The target is a 3'-5' exonuclease from Bradyrhizobium: MSIDAEAHCVAEWFLDRKKAGYEWSQMACLYPEHWIGGRVAQILSGHGAPIDIAKDNRNRVSVKRVAVRFLSMHSAKGLEFPCVAIAGLGLLGRHGETVEECVRLTYVGVTRATHEALLTYSSESALVQRLIAWPAPRRRSFTR

The starting design is a 63-residue minibinder: MEEELYIIKLKFTDDGIYARAQMVTEDDDGTRKKRGHRFVPPDDDDDEELIKIILFLLIKLRR

Backbone model:
Amino acid sequence: MSIDAEAHCVAEWFLDRKKAGYEWSQMACLYPEHWIGGRVAQILSGHGAPIDIAKDNRNRVSVKRVAVRFLSMHSAKGLEFPCVAIAGLGLLGRHGETVEECVRLTYVGVTRATHEALLTYSSESALVQRLIAWPAPRRRSFTR
Amino acid sequence: MEEELYIIKLKFTDDGIYARAQMVTEDDDGTRKKRGHRFVPPDDDDDEELIKIILFLLIKLRR
């Protein structure tokens, strides 16, 4: 259920970006696992947004259409979009990646955005819990 | 730690990177409950943990 709630929040963010004046083609959803990207796309499509998933049949029908791009974080290198959302950040590291590798991939994904970015994650994810446990940058106690 | 959904919103401007964090929780009955933790620029507050995660990710990778 928390993944569904996460996907819903991501979809709502994209709808808000449209209302703020961004075009569908200026939006990309990145994800570490295809199934969460599919959930976001499903929700967005239900609200009338055009969708372009790299492996979706819709992509074959809608060549060069104005659509929200859906792609794996691993495929986002070299691309840029005004609005980027990373859905399912906590799912990183499930294939034996180190925390360092996951942080680097997250950074690359976030920096695909030129204007606005969204990151979502669950506090129960193994990656987030490891990040919390890592030595904090500079001041370990921020308010002493 | 509870089952919580964290949402981090970033805006890239000429003045810098601005961040906001939100936390969403779900009640035992399955009803979703949203609590907005809008943070202005990093200040010492009870909910700065999300900001630490953002800063950790950004600083650890060094721009």
């Amino acid at each position: 259920m928390s993944i569904d709630a996460e996907a819903h929040c991501v979809a709502e963010w994209f709808l808000d970006r449209k209302k703020a004046g961004y075009e569908w083609s200026q939006m990309a959803c990145l994800y570490p696992e295809h199934w969460i990207g599919g959930r976001v796309a499903q929700i967005l499509s239900g609200h009338g947004a055009p969708i372009d998933i790299a492996k979706d049949n819709r992509n074959r029908v809608s060549v060069k259409r104005v659509a929200v791009r859906f792609l794996s974080m691993h495929s986002a290198k070299g691309l840029e979009f005004p609005c980027v959302a990373i859905a399912g950040l906590g799912l990183l590291g499930r294939h034996g990646e180190t925390v360092e590798e996951c942080v680097r991939l997250t950074y690359v994904g976030v920096t695909r955005a030129t204007h606005e970015a969204l990151l979502t994650y669950s506090s129960e994810s193994a990656l987030v819990q490891r990040l919390i446990a890592w030595p904090a940058p500079r001041r370990r106690s921020f308010t002493r | 730690m509870e089952e919580e959904l964290y949402i981090i919103k970033l805006k890239f401007t000429d003045d810098g990177i601005y961040a906001r964090a939100q936390m969403v929780t779900e009640d035992d009955d399955g009803t979703r409950k949203k609590r907005g933790h809008r943070f202005v620029p990093p200040d010492d507050d009870d909910d700065e943990e999300l900001i630490k995660i953002i800063l950790f990710l950004l600083i650890k990778l060094r721009r």

The binder's first strand pairs with an exposed target strand, making backbone hydrogen bonds from target His115 to Ser123. Alongside it, the binder's helix rests on a largely nonpolar surface that includes target Val103, Tyr107, Trp134 and Pro137.

All structures and binding outcomes here are computed predictions, and none comes from an assay. Each candidate is built on the parent sequence, the best design so far, and replaces it only if predicted to bind better. Residues belong to the binder unless marked as the target's.

## Leu55 and Arg62

Does binding survive L55S+R62H intact? Yes, and it is predicted to improve. Neither original helix residue has a steady target contact. Now the pose shifts, Ser55 meets target Val103, and His62 hydrogen-bonds to target Tyr121 while lying against target Val128 and Leu131. A ring that can both pack and hydrogen-bond plausibly suits this patch, though either substitution could contribute. Both enter the parent sequence.

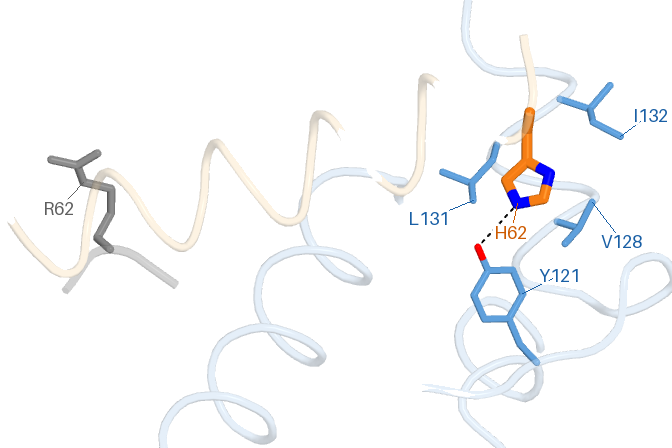
R62H with the old binder overlaid on the new pose, showing the old side chain in gray, the new in orange, and target Tyr121, Val128 and Leu131 in blue. Only one of the repeated predictions is pictured each time, with dashes for its possible hydrogen bonds; the text follows the consensus of the predictions, so the two can differ.

## Leu10, Arg32 and Ser55

How does L10H+R32M+S55V compare with the parent sequence? Its predicted affinity falls far short, and no reliable pose emerges. Leu10, on the pairing strand, normally sits against target Val110 and Ala117, nonpolar company that may suit histidine poorly. The substitutions on the third strand and helix could share the blame.

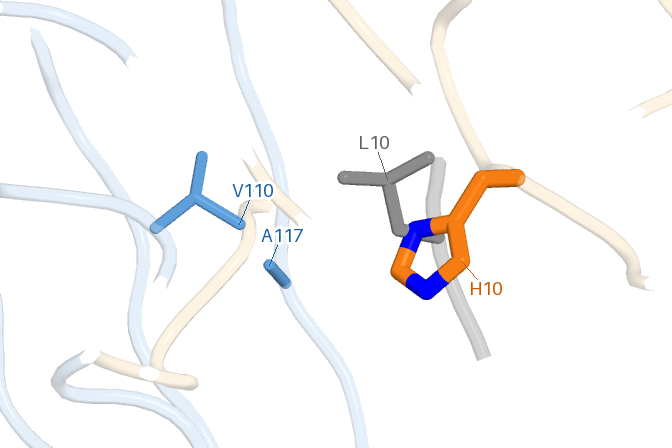
L10H overlaid on the parent pose, beside target Val110 and Ala117.

## Phe12, Val24 and His62

Suppose F12P+V24K+H62N is present. Is the binder poorer? Yes, far poorer in the prediction, with no convincing pose. Phe12 covers target Val110 and Ala113 through Glu116, and pairs with the backbone of target His115. Proline lacks an amide hydrogen and may disrupt that pairing. The His62 ring also disappears, while Val24 has no steady contact to lose.

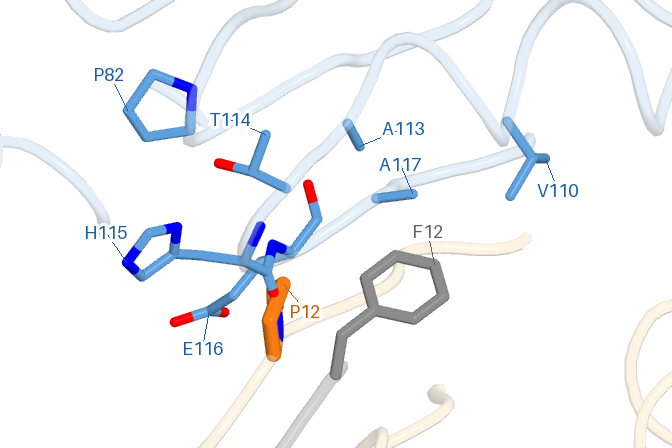
F12P overlaid on the parent pose, near target Ala113, Thr114 and His115.

## Phe12 and Glu26

Is binding better after F12L+E26I, or not? It is predicted to be about the same, so the parent sequence stays. In a shifted pose, Leu12 keeps the backbone bond and packing at target His115 but loses target Val110 and Glu116. Ile26, on the second strand, makes no lasting contact. An aromatic ring seems optional at position 12.

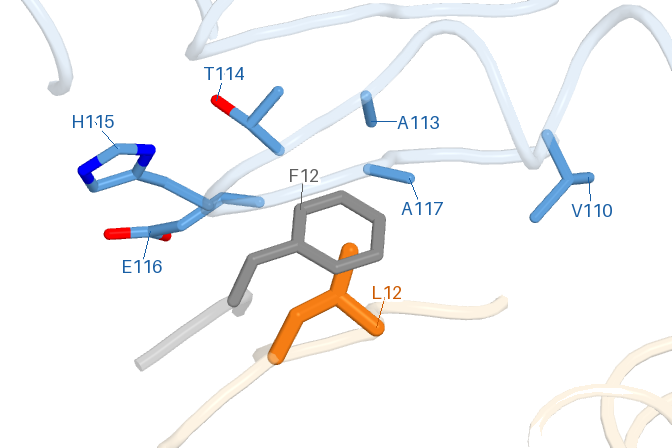
F12L beside target Val110 and Ala113 through Ala117.

## Glu4 and Tyr6

Does binding hold up under E4Y+Y6E? No, it is predicted to weaken sharply, leaving no dependable pose. Glu4 and Tyr6 pair with the backbones of target Ser123 and Tyr121, respectively, and Tyr6 packs against both. Trading its ring for a short, charged side chain may loosen this end of the strand, although E4Y could also matter.

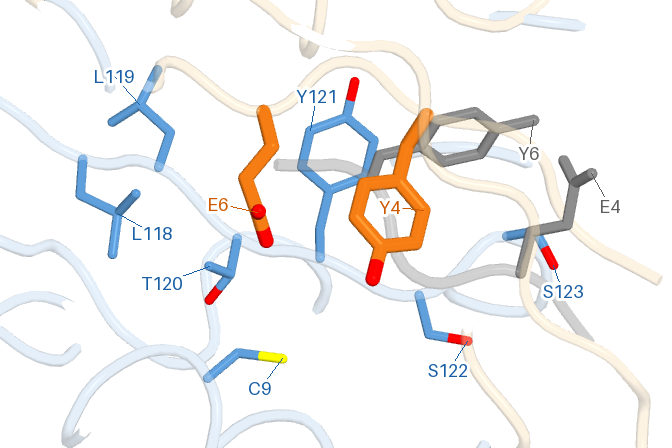
E4Y+Y6E overlaid on the parent pose, along target Leu118 through Ser123.

## Glu3 and Ile59

How does E3K+I59R measure up in affinity? It is predicted to outperform the parent sequence. Arg59 replaces isoleucine's packing on target Trp134 with hydrogen bonds to the backbone of target Ile132 and Trp134, where a helix ends and carbonyls are likely available. Lys3 removes a like-charge pairing with target Glu124 and gains a backbone bond to target Met1. The pose shifts, and either substitution may help. Both carry forward.

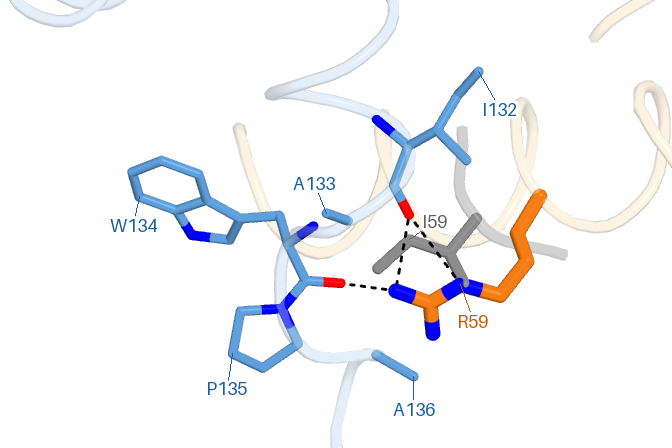
I59R near target Ile132 and Trp134, with the old binder overlaid on the new pose.

## Tyr6 and Ile51

Would Y6R+I51M make a poorer binder? Yes, according to the prediction. Arg6 keeps its contacts with target Tyr121 and even adds a hydrogen bond. On the helix, however, Met51 loses target Leu131, and neighboring Leu50 loses target Tyr107. Branched isoleucine may fit better than flexible methionine, though the two substitutions are not separated.

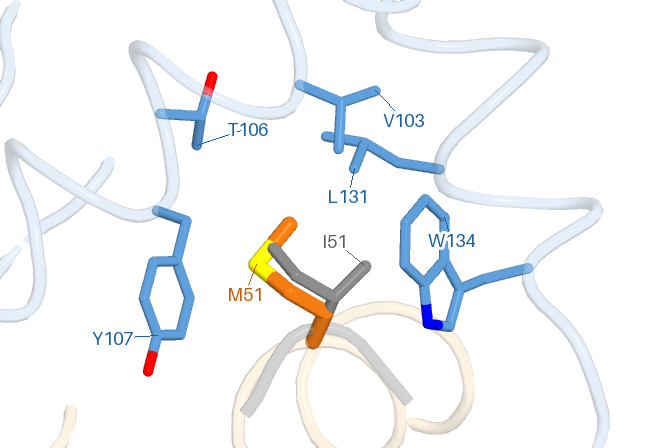
I51M among target Tyr107, Leu131 and Trp134.

## Leu50, Lys52 and Ile53

Is binding better after L50G+K52V+I53M? No, it is computed to be far worse. Gly50 gives up packing against target Tyr107 and Val110, and Val52 loses target Pro135 and Pro137. Position 53 has no steady contact either way. Glycine probably leaves a nonpolar gap and may also destabilize the helix.

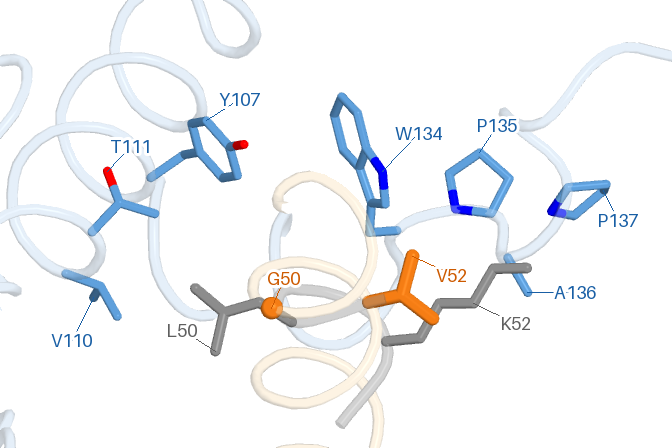
L50G+K52V near target Tyr107, Val110, Pro135 and Pro137.

## Phe56 and Arg59

Does binding come through F56A+R59D intact? No, the modelled binding weakens. Helix position 56 has no steady contact before or after, while Asp59 loses arginine's hydrogen bonds and only grazes target Ile132. That loss is the likelier cause, since aspartate is short and cannot donate to backbone carbonyls.

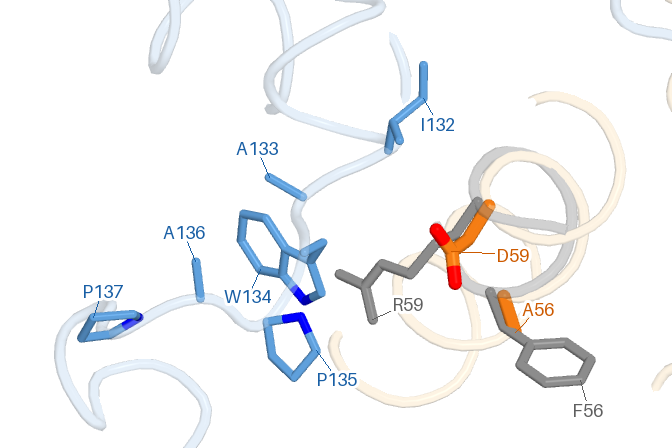
F56A+R59D beside target Ile132 through Pro137.

## Leu10, Asp44 and Arg59

Where does L10K+D44S+R59F stand against the parent sequence? Far below it in predicted affinity, with no trustworthy pose. Lysine would put a charge against nonpolar target Ala117 and Leu119, and phenylalanine cannot reproduce the hydrogen bonds of Arg59. Both are plausible causes, whereas loop residue Asp44 has no steady contact.

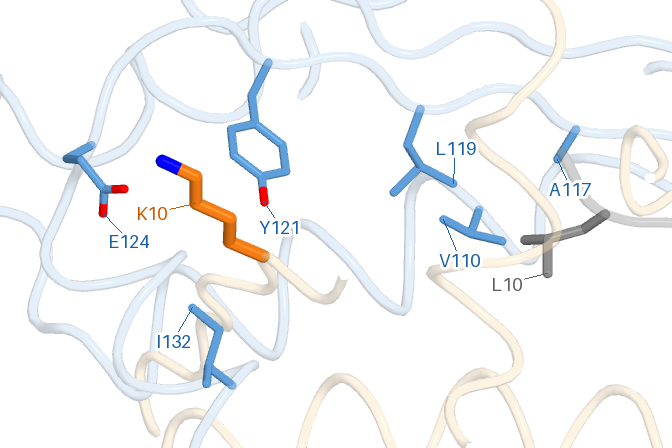
L10K overlaid on the parent pose, near target Val110, Ala117 and Leu119.

## Glu2, Pro42 and Ser55

Suppose the binder carries E2N+P42D+S55V. Does it bind less well? Yes, that is the prediction. In the parent sequence, Ser55 now hydrogen-bonds to the backbone of target Leu131, Ile132 and Trp134. Valine lacks the hydroxyl and merely rests against target Leu131, which may explain the decline. However, Asn2 also loses target Met1 and Ser123. Loop position 42 stays uninvolved.

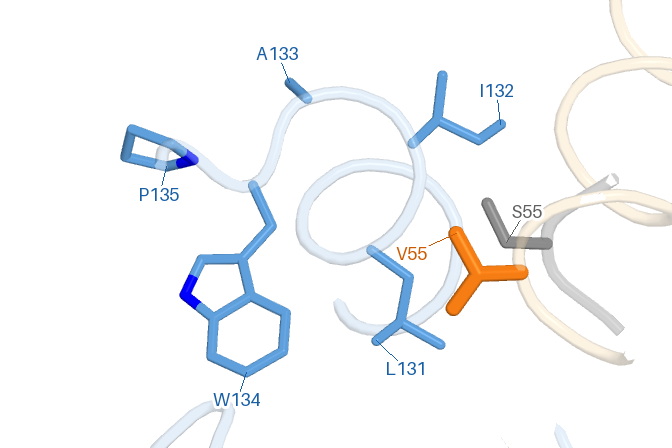
S55V beside target Leu131, Ile132 and Trp134.

## Leu10 and Arg59

Does L10Y+R59H improve binding, or not? It does not, and predicted binding is worse. The pose shifts, with Tyr10 keeping leucine's contacts and adding target Val110. His59 only brushes target Ile132, suggesting that it lacks arginine's reach, though tyrosine's bulk may also carry a cost.

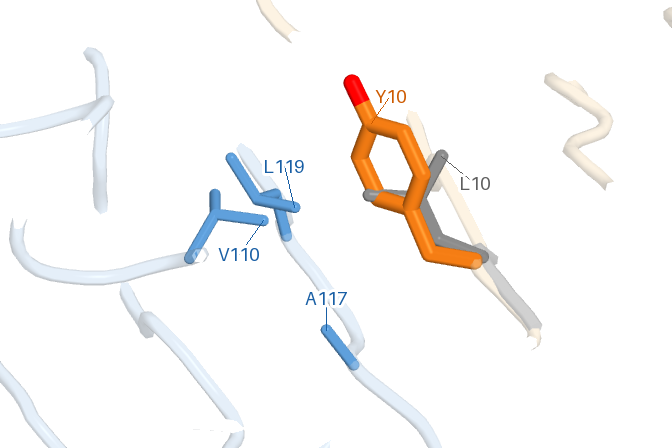
L10Y among target Val110, Ala117 and Leu119.

## Asp43, Glu48 and Lys52

Does binding withstand D43G+E48L+K52S? Yes, and the computed binding strengthens. Leu48, in the loop before the helix, gains packing against target Pro137, whose nonpolar ring plausibly suits it. Ser52 only skims target Pro135 and Pro137, where lysine packs, and position 43 remains without steady contact. No single substitution can be credited, and all three join the parent sequence.

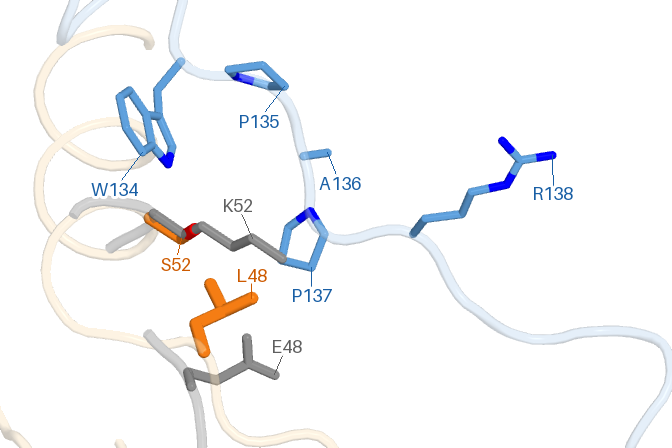
E48L+K52S near target Trp134, Pro135 and Pro137.

## Glu2, Leu58 and Arg59

How does E2K+L58F+R59Y fare against the parent sequence? It is predicted to bind much less well. On the helix, Phe58 adds target Leu89 and Leu131 to leucine's contacts, but Tyr59 loses arginine's bonds to the target backbone. Lys2 gives up only faint contacts. The lost bonds, perhaps with crowding at position 58, may outweigh the added packing.

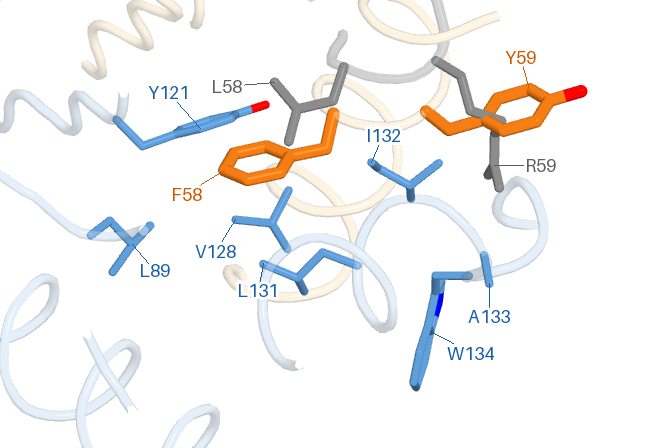
L58F+R59Y among target Leu89, Tyr121, Leu131, Ile132 and Trp134.

## Glu4 and Leu48

With E4K+L48K in place, would the binder be poorer? Yes, it is expected to be. Lys48 still lies against target Pro137, and position 4 remains peripheral. Elsewhere, Lys3 loses its bond to target Met1 while Ser52 gains one to target Pro135. These contacts offer no clear explanation.

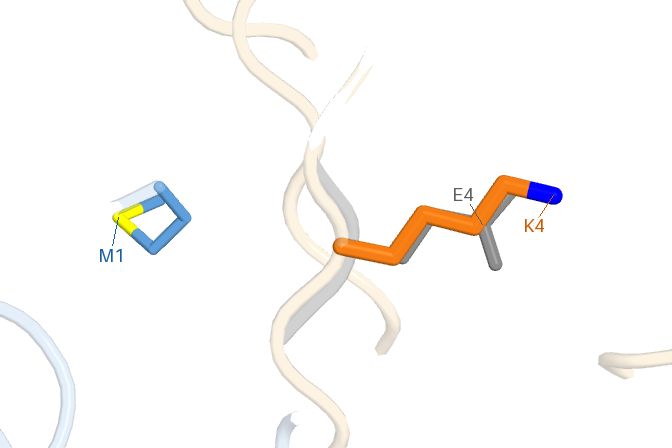
E4K shown with target Met1.

## Tyr6, Lys11 and Leu58

Is binding better with Y6R+K11R+L58M? No, it is predicted to be worse. Arg6 retains its contacts with target Tyr121, Arg11 stays marginal, and Met58 adds target Val128 and Leu131. Lys3 and Arg32 both lose target Met1, but the local contacts leave the decline unexplained.

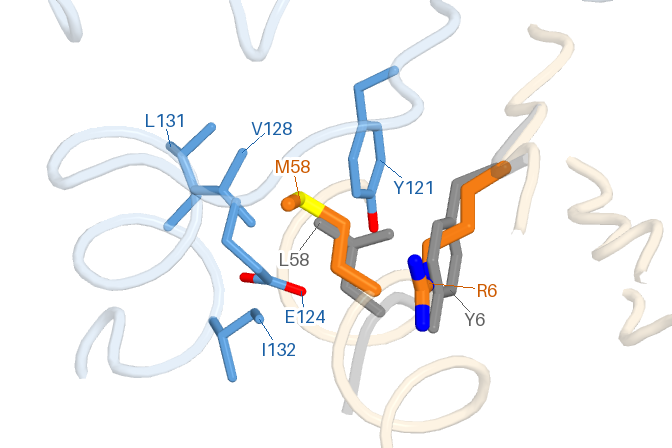
Y6R+L58M near target Tyr121, Val128, Leu131 and Ile132.

## What this target wants

The best design combines E3K+D43G+E48L+K52S+L55S+I59R+R62H and is predicted to bind far better than the start, with a confidently modelled interface: MEKELYIIKLKFTDDGIYARAQMVTEDDDGTRKKRGHRFVPPGDDDDLELISIISFLLRKLHR

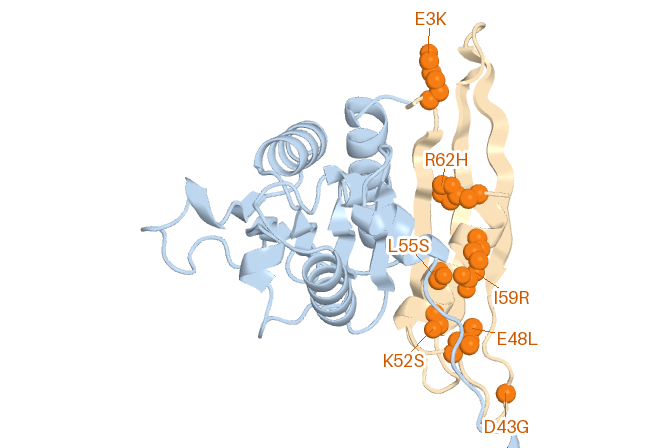
The final complex, with the target pale blue, the binder pale orange and side chains that differ from the start as orange spheres.

Because substitutions are tried in groups, preferences at single positions are inferences. The predictions favor a strand in which Tyr6, Ile8, Leu10 and Phe12 pair with target Tyr121, Leu119, Ala117 and His115 while supplying largely nonpolar packing. Leucine also appears acceptable at position 12.

Around the helix, they favor aliphatic side chains at positions 48, 50, 51 and 58, covering target Pro137, Val110, Tyr107, Trp134 and Ile132. They also favor well-placed hydrogen-bonding groups: a small Ser55 and a long Arg59 for the target backbone from Leu131 to Trp134, and His62 for target Tyr121.

The predictions argue against proline in the pairing strand, charge at position 6, polar or bulky replacements for Leu10, glycine at position 50, and removing the hydrogen-bond donors at positions 55 and 59.